User: The target is a type I restriction-modification system subunit M N-terminal domain-containing protein from Micrococcales.

Target sequence: MPSKPGANFIWSIANLLRGPYKPKEYGDVVLPMTILRRLDCVLAATKDAVLSEQKRSGDRTAKDLLDVKLRKAAKYSFYNTSPYTLPSLTGDSANIKANLLSYVDGFSDNVRDVFTRFGFEEQVQRLEEANALYLVVQESHRPSPTTREHGVRGRPPGDRRY

Starting minibinder sequence: MKIDKEKKEELKKLGEEFDDFLENKGDDVDDELKEDAKELLEDFKEFLDWEFREIKKEDDEEDAEKFLKRIKKYIELIKLFFKIFLSAPPR

Backbone model:
Amino acid sequence: MPSKPGANFIWSIANLLRGPYKPKEYGDVVLPMTILRRLDCVLAATKDAVLSEQKRSGDRTAKDLLDVKLRKAAKYSFYNTSPYTLPSLTGDSANIKANLLSYVDGFSDNVRDVFTRFGFEEQVQRLEEANALYLVVQESHRPSPTTREHGVRGRPPGDRRY
Amino acid sequence: MKIDKEKKEELKKLGEEFDDFLENKGDDVDDELKEDAKELLEDFKEFLDWEFREIKKEDDEEDAEKFLKRIKKYIELIKLFFKIFLSAPPR
């Protein structure tokens, strides 16, 4: 049996695409989903602070200043103001397309541009039409089999946080 | 075939540009975030190499050139992402 590269969710996602996608198209889903998972993991520890700052300042603060405040709250050059996280999306299977797209819209403009350039919304629609979207989202946050106890900054190394 | 060589060159360039970016701009970036980015880069390279091999199995040589253009597009988007991911937050 061939060894899976990275022993991670990338192969899980690629396997779900074998029916509805051709191999030359896999990157249109796997790459943005890999980015999405990593961003969700990295932002998790400060997400509540970002949501609190948005609630406190959102209507009272000019957009450029709000952007700075949200980046400070996130402790990165990017953030997400959606109440969703990748794990929470699978709690509402009936609305998973709309909720995933709403989650992506919650990113700061710099990150949102990346997903736009990937054509991510088109792929989300295609996955829904192929009845694969829920499984792809579910797989994108599935816990790694080797979760480390090493909790620097509140998460294990790599993308094994879940 | 020549497409194999060109694919390897594009992945090599991605690695070199990533290393150059870290060397020139990485002083202000958290070490844990740098490690995350290094892991992502290796995952992306492994995926793109694997995807290319899958396409070779399909025996569609004319689509292989279109796929190489697609790999170049993916590499540009990966570089855009890393510029964001590895940027320092405002102080």

Reply: Nothing here is measured in a lab; structures and outcomes alike are computed predictions.

User: Ile84, in the binder's third helix, rests against the target's Phe78, Asn110 and Val111, and its backbone hydrogen-bonds to Ser77. Is Ile84→Val deleterious to binding?

Reply: No, it is predicted to be neutral. Valine keeps Ser77 and Asn110 but falls short of Phe78 and Val111, so that extra reach seems dispensable. The starting design remains the parent, the best so far, on which each step builds.

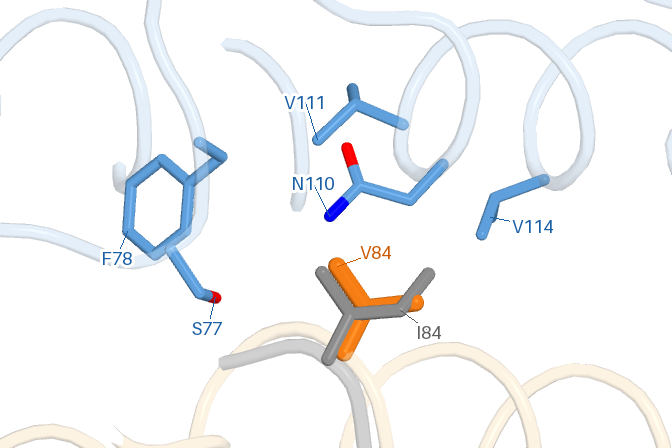
Ile84→Val near the target's Ser77, Phe78, Asn110 and Val111, with the old side chain gray, the new one orange and target residues blue. Each close-up shows one of several predicted models, with close polar atoms joined by dashes; some don't hold up in repeat predictions, and the text doesn't count them.

User: Pro89, in the binder's tail, lies against the target's Lys75 and Tyr76. Does Pro89→Ala weaken the interaction?

Reply: No, the modelled interaction is essentially unaffected. Alanine meets the same residues, suggesting that the proline ring is unnecessary here. The parent stays.

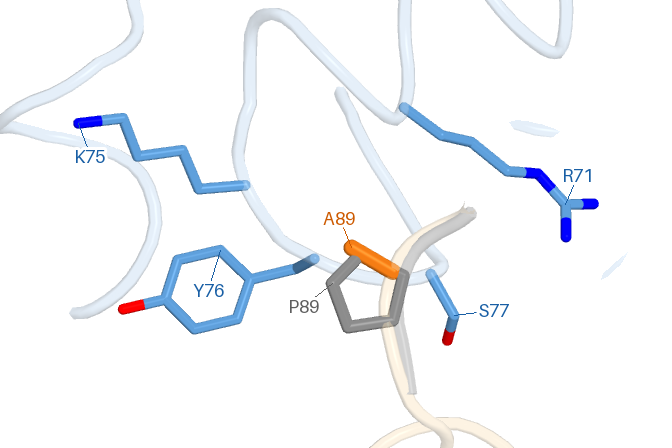
Pro89→Ala beside the target's Arg71, Lys75, Tyr76 and Ser77.

User: The binder's Arg91 makes a backbone hydrogen bond to the target's Lys72. If we make Arg91→Glu, do we lose affinity?

Reply: No, predicted affinity is kept. Glutamate only grazes Lys72 and forms no salt bridge, perhaps because a chain end moves too freely to hold one. The parent is unchanged.

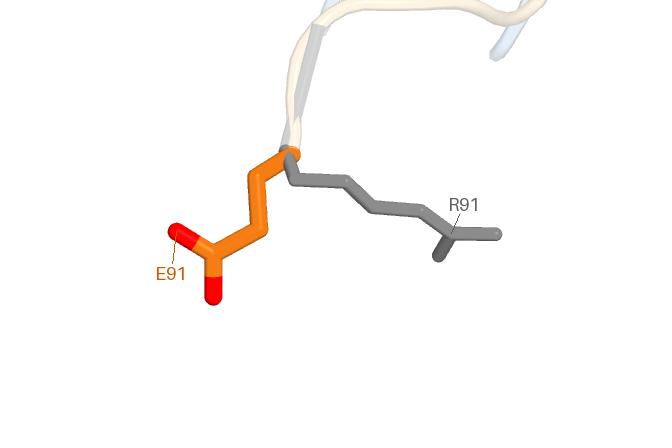
Arg91→Glu, with no target residue close enough to draw.

User: Ala88, also in the tail, just brushes the target's Ser77. Is Ala88→Glu deleterious?

Reply: No, it is neutral in the prediction. Glutamate is equally distant from Ser77, and its charge probably stays in water. The replacement is not adopted.

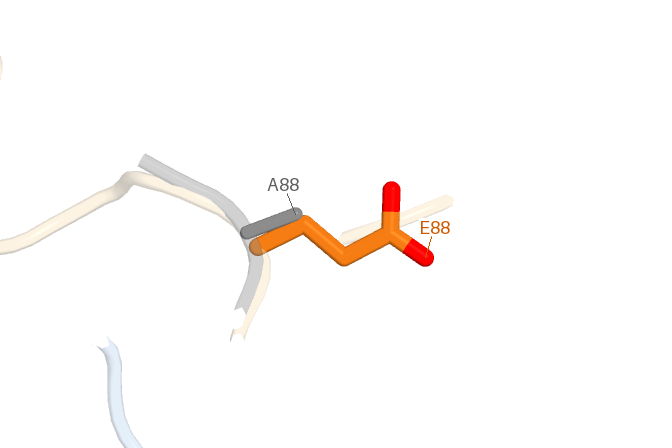
Ala88→Glu, with no target residue within drawing range.

User: The binder's Pro90 sits against the target's Val68, Arg71 and Lys72. Does Pro90→Ile weaken the interaction?

Reply: No, the computed interaction hardly changes, and the parent stands. Isoleucine retains Arg71 and Lys72 but loses Val68, while binder Pro89 slips off Lys75. The tail's exact fit appears to matter little.

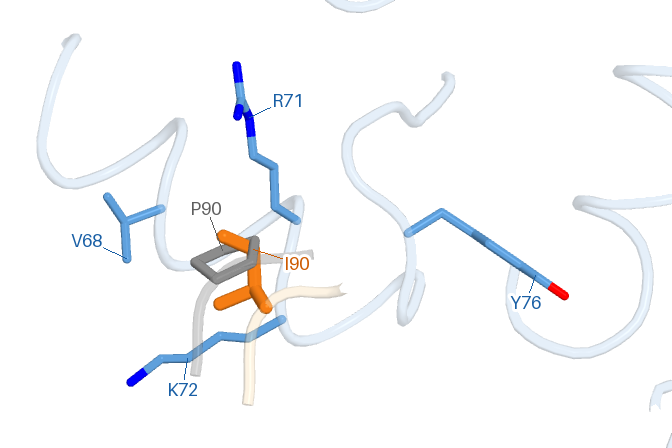
Pro90→Ile near the target's Val68, Arg71, Lys72 and Tyr76.

User: In the binder's second helix, Glu32 touches the target's Arg153 and Glu54 touches Pro23, which Glu58 in the next loop skims. With Glu32→Ala/Glu54→Lys/Glu58→Phe, do we lose affinity?

Reply: No, affinity is expected to hold. Ala32 only brushes the target's Gly154, Lys54 scarcely reaches Pro23, and Phe58 finds no lasting partner. These glutamates seem peripheral, and we keep the parent.

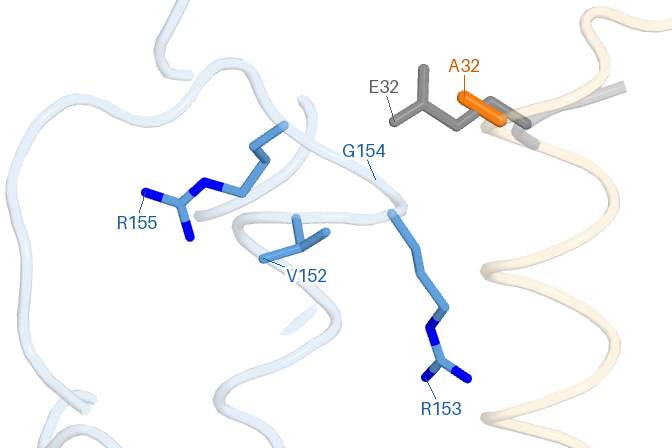
Glu32→Ala beside the target's Val152, Arg153, Gly154 and Arg155.

User: Binder Glu32 meets the target's Arg153, Glu46 in the same helix meets Pro5, and Ile84 meets Ser77, Phe78, Asn110 and Val111. Is Glu32→Trp/Glu46→Leu/Ile84→Leu deleterious?

Reply: No, the set is predicted to be neutral, so the parent stays. Trp32 spreads over the target's Val42, Tyr76 and the loop around Gly154, hydrogen-bonding to that glycine's backbone. Leu46 grazes Trp11, and Leu84 keeps isoleucine's partners. Losses elsewhere, including binder Leu33 against Val42 and Phe85 against Leu39, may offset the added surface.

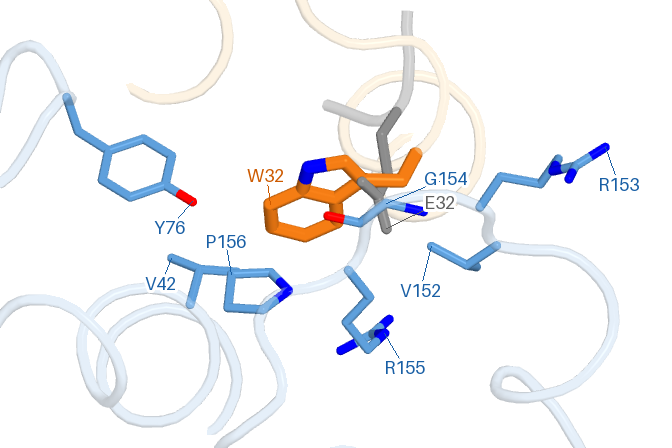
Glu32→Trp among the target's Val42, Tyr76 and Val152 through Pro156.

User: Asp43, in the second helix, touches the target's Ile10. Tyr74, in the third, covers Gly27 and Leu31 and hydrogen-bonds to Asp28, while Ile84 sits by Phe78 as before. Does Asp43→Gln/Tyr74→Ala/Ile84→Val weaken the interaction?

Reply: No, it is essentially unaffected in the prediction. Gln43 shifts to the target's Gly6, Ala74 hardly reaches Leu31, and Val84 again keeps just Ser77 and Asn110. The contacts do not explain why losing the tyrosine's bonds is tolerated. The parent remains.

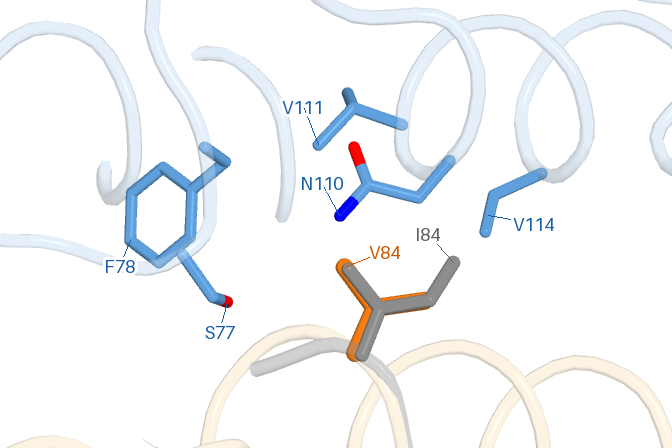
Ile84→Val with the target's Ser77, Phe78, Asn110, Val111 and Val114.

User: Along the second helix, Asp43 touches the target's Ile10; Phe47 contacts Ile10, Tyr26, Gly27, Val30 and Leu31; and Trp50 contacts Trp11, Ala14 and Tyr26. If we make Asp43→Glu/Phe47→Val/Trp50→Ile, do we lose affinity?

Reply: No, we gain predicted affinity, and this becomes the parent. Glu43 keeps Ile10 and adds Thr34 and a salt bridge to Arg38. Val47 holds Ile10, Val30 and Leu31, and Ile50 meets Ile10 and Trp11. Farther along, binder Ile84 loses Phe78 and Val111. The longer acid may reach Arg38 more easily, and smaller hydrophobic groups may seat the helix better, but no replacement can be credited alone.

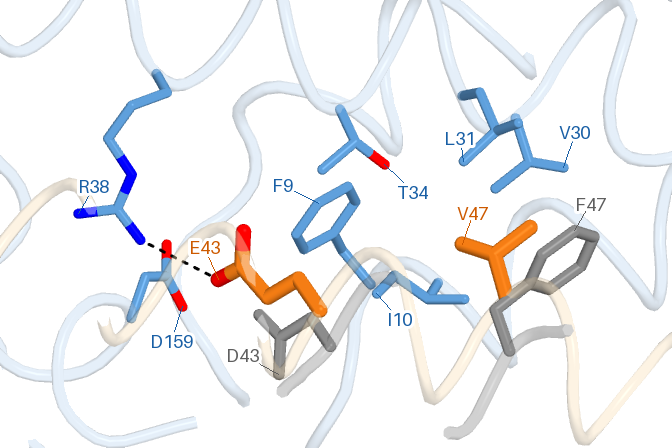
Phe47→Val and Asp43→Glu near the target's Ile10, Val30, Leu31, Thr34 and Arg38.

User: In this parent, third-helix Arg70 touches the target's Lys24 and Glu25 and forms a salt bridge with Asp28. Is Arg70→Ala deleterious?

Reply: No, the computed effect is neutral. Alanine has no stable target contact, while binder Glu32 gains a salt bridge to Arg148. That may compensate, or the original bridge may be too exposed to contribute much. Arg70 is retained.

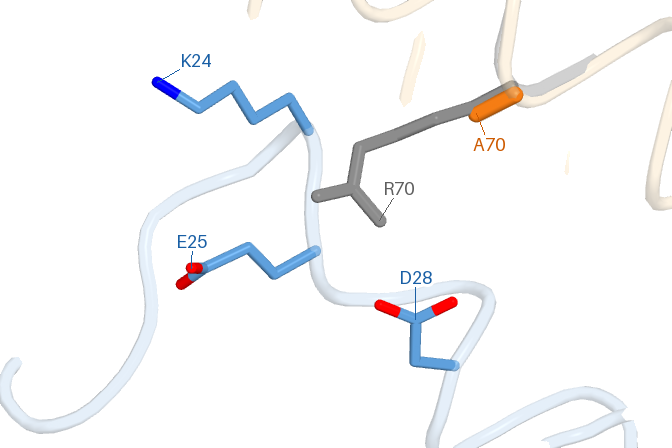
Arg70→Ala opposite the target's Lys24, Glu25 and Asp28.

User: Leu40, in the second helix, lies against the target's Thr34 and Arg38. Does Leu40→Trp weaken the interaction?

Reply: Yes, it greatly weakens the predicted interaction and is discarded. Tryptophan touches Arg38 and Val42 but leaves Thr34. Binder Asp36 loses its salt bridge to Arg38, and Leu33 loses Tyr76. The large ring probably crowds this spot and displaces its neighbours.

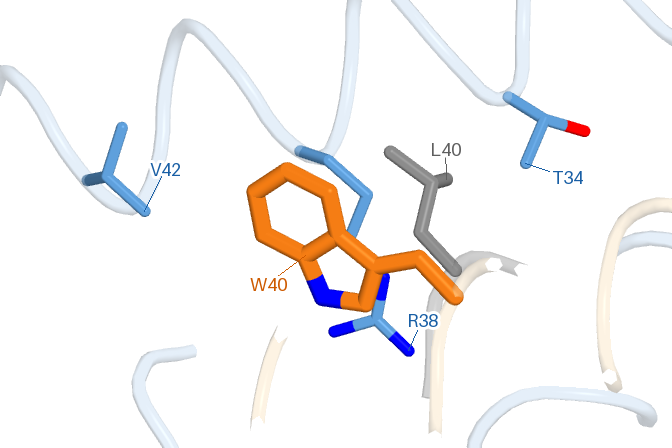
Leu40→Trp beside the target's Thr34, Arg38 and Val42.

User: On the same helix, Asp36 touches the target's Val42 and pairs with Arg38 and Arg155, Glu46 touches Ile10, and Ile55 meets Pro23 and Lys24. With Asp36→Glu/Glu46→Lys/Ile55→Met, do we lose affinity?

Reply: No, modelled affinity is kept, as is the parent. Glu36 gives up Arg155 but preserves Val42 and the Arg38 bridge. Lys46 moves to Ala7, Met55 has no persistent contact, and binder Glu43 gains a bridge to Arg37. Either acid at position 36 seems able to serve Arg38.

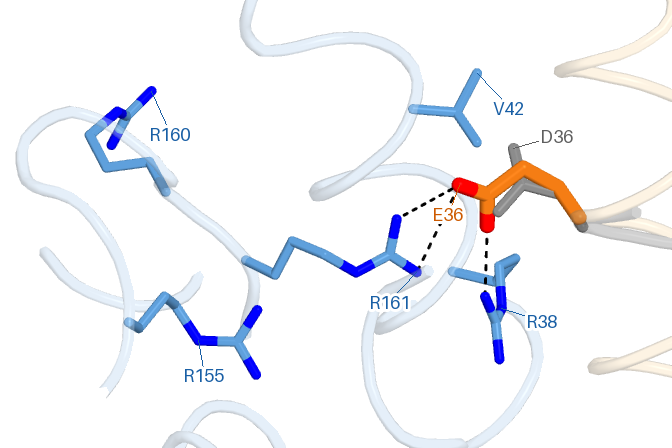
Asp36→Glu near the target's Arg38, Val42, Arg155, Arg160 and Arg161.

User: Second-helix Phe44 covers the target's Leu31, Thr34 and Ile35. Glu46 touches Ile10, and Ile84 contacts Asn110 and Ser77. Is Phe44→Tyr/Glu46→Arg/Ile84→Glu deleterious?

Reply: Yes, it is predicted to be deleterious, so the parent stays. Tyr44 keeps the same partners, Arg46 adds a hydrogen bond to Pro5's backbone, and Glu84 adds one to Asn110. Binder Glu43 loses Ile10, and Glu54 loses a salt bridge to Arg18. Placing a hydroxyl and a charge by hydrophobic surfaces may cost more in shed water than the new bonds repay, though the responsible replacement is unresolved.

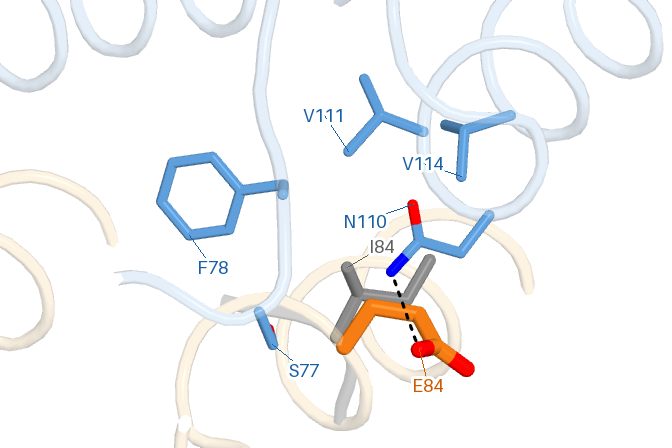
Ile84→Glu among the target's Ser77, Phe78, Asn110, Val111 and Val114.

User: Binder Arg91 still has its backbone hydrogen bond to the target's Lys72. Does Arg91→Gln weaken the interaction?

Reply: No, the expected interaction is about the same. Like glutamate, glutamine only skims Lys72, suggesting that neither the bond nor the charge matters much. The parent carries on.

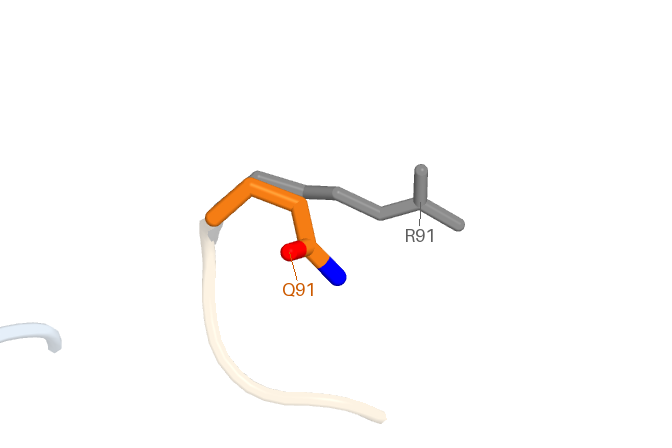
Arg91→Gln, with no target residue near enough to show.

User: In the second helix, Leu33 touches the target's Tyr76 and Leu48 grazes Leu31. Arg70 contacts Lys24, Glu25 and Asp28. If we make Leu33→Phe/Leu48→Asp/Arg70→Asn, do we lose affinity?

Reply: Yes, predicted affinity falls sharply, and the set is dropped. Phe33 moves onto Arg38, Asp48 makes no lasting target contact, and Asn70 hydrogen-bonds to Lys24's backbone. Binder Asp36 loses Val42 and its Arg38 bridge. Since alanine is tolerated at 70, losing arginine is an unlikely cause. Phe33 may displace Asp36, or Asp48 may unsettle the binder's own hydrophobic packing; this step cannot separate them.

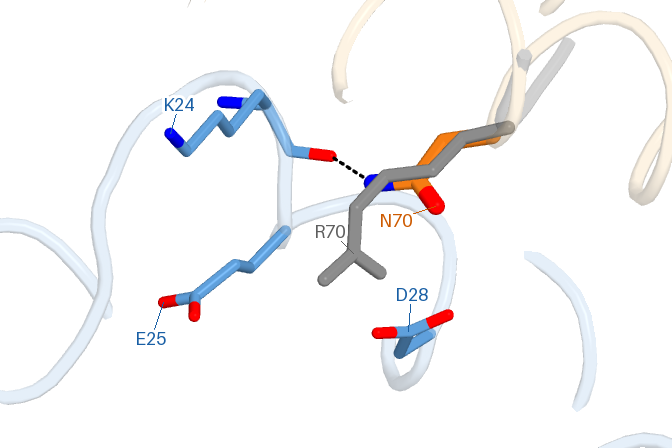
Arg70→Asn opposite the target's Lys24, Glu25 and Asp28.

User: The parent's Ile50 rests against the target's Ile10 and Trp11. Is Ile50→Phe deleterious?

Reply: No, it is predicted to be advantageous and is carried forward. Phenylalanine keeps Trp11 and trades Ile10 for Pro23 and Tyr26, while binder Glu58 and Phe67 engage Lys24. A flat ring probably fits these target rings better than a branched chain does. It is not compared directly with the original tryptophan.

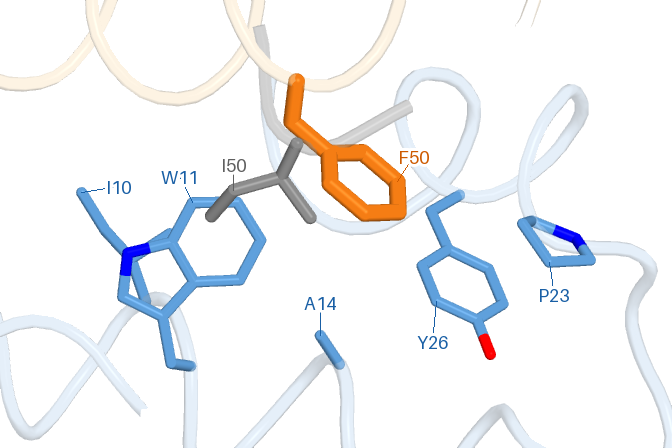
Ile50→Phe among the target's Ile10, Trp11, Ala14, Pro23 and Tyr26.

User: Which design is best overall, and what does this target want?

Reply: The best carries Asp43→Glu/Phe47→Val/Trp50→Phe relative to the start. It is predicted to bind better, with a confidently modelled interface.

Final sequence: MKIDKEKKEELKKLGEEFDDFLENKGDDVDDELKEDAKELLEEFKEVLDFEFREIKKEDDEEDAEKFLKRIKKYIELIKLFFKIFLSAPPR

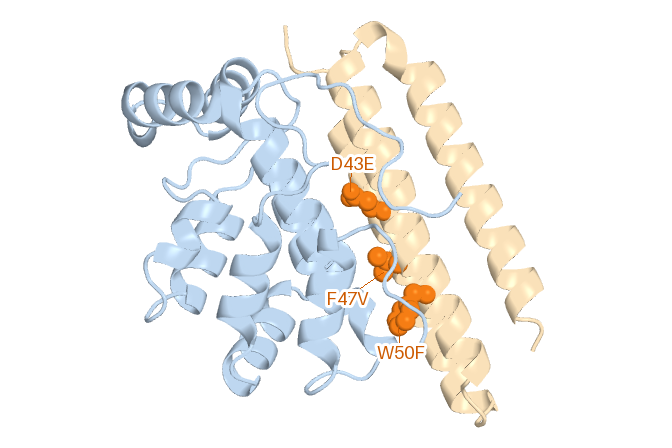
The whole final complex, with the target pale blue, the binder pale orange and side chains that differ from the start as orange spheres.

The predictions favor a hydrophobic binder face edged with acids. Phe44 and Val47 cover the target's surface around Leu31, and position 50 prefers phenylalanine to isoleucine beside Trp11, Pro23 and Tyr26. Binder Leu77, Leu80, Phe81 and Phe85 extend that face toward the target's Phe118, Val114, Ile35 and Leu39, though none is varied here. Position 84 accepts isoleucine, valine or leucine.

Around the target's Arg38, they favor acids at binder positions 36 and 43, with moderately sized leucines at 33 and 40. Both large predicted losses coincide with breaking the bridge from Asp36 to Arg38. The binder's tail and positions 32 and 70 tolerate change.

They argue most clearly against tryptophan at 40. Phenylalanine at 33, aspartate at 48, tyrosine at 44, arginine at 46 and glutamate at 84 also warrant caution, although each appears only within an unfavorable combination.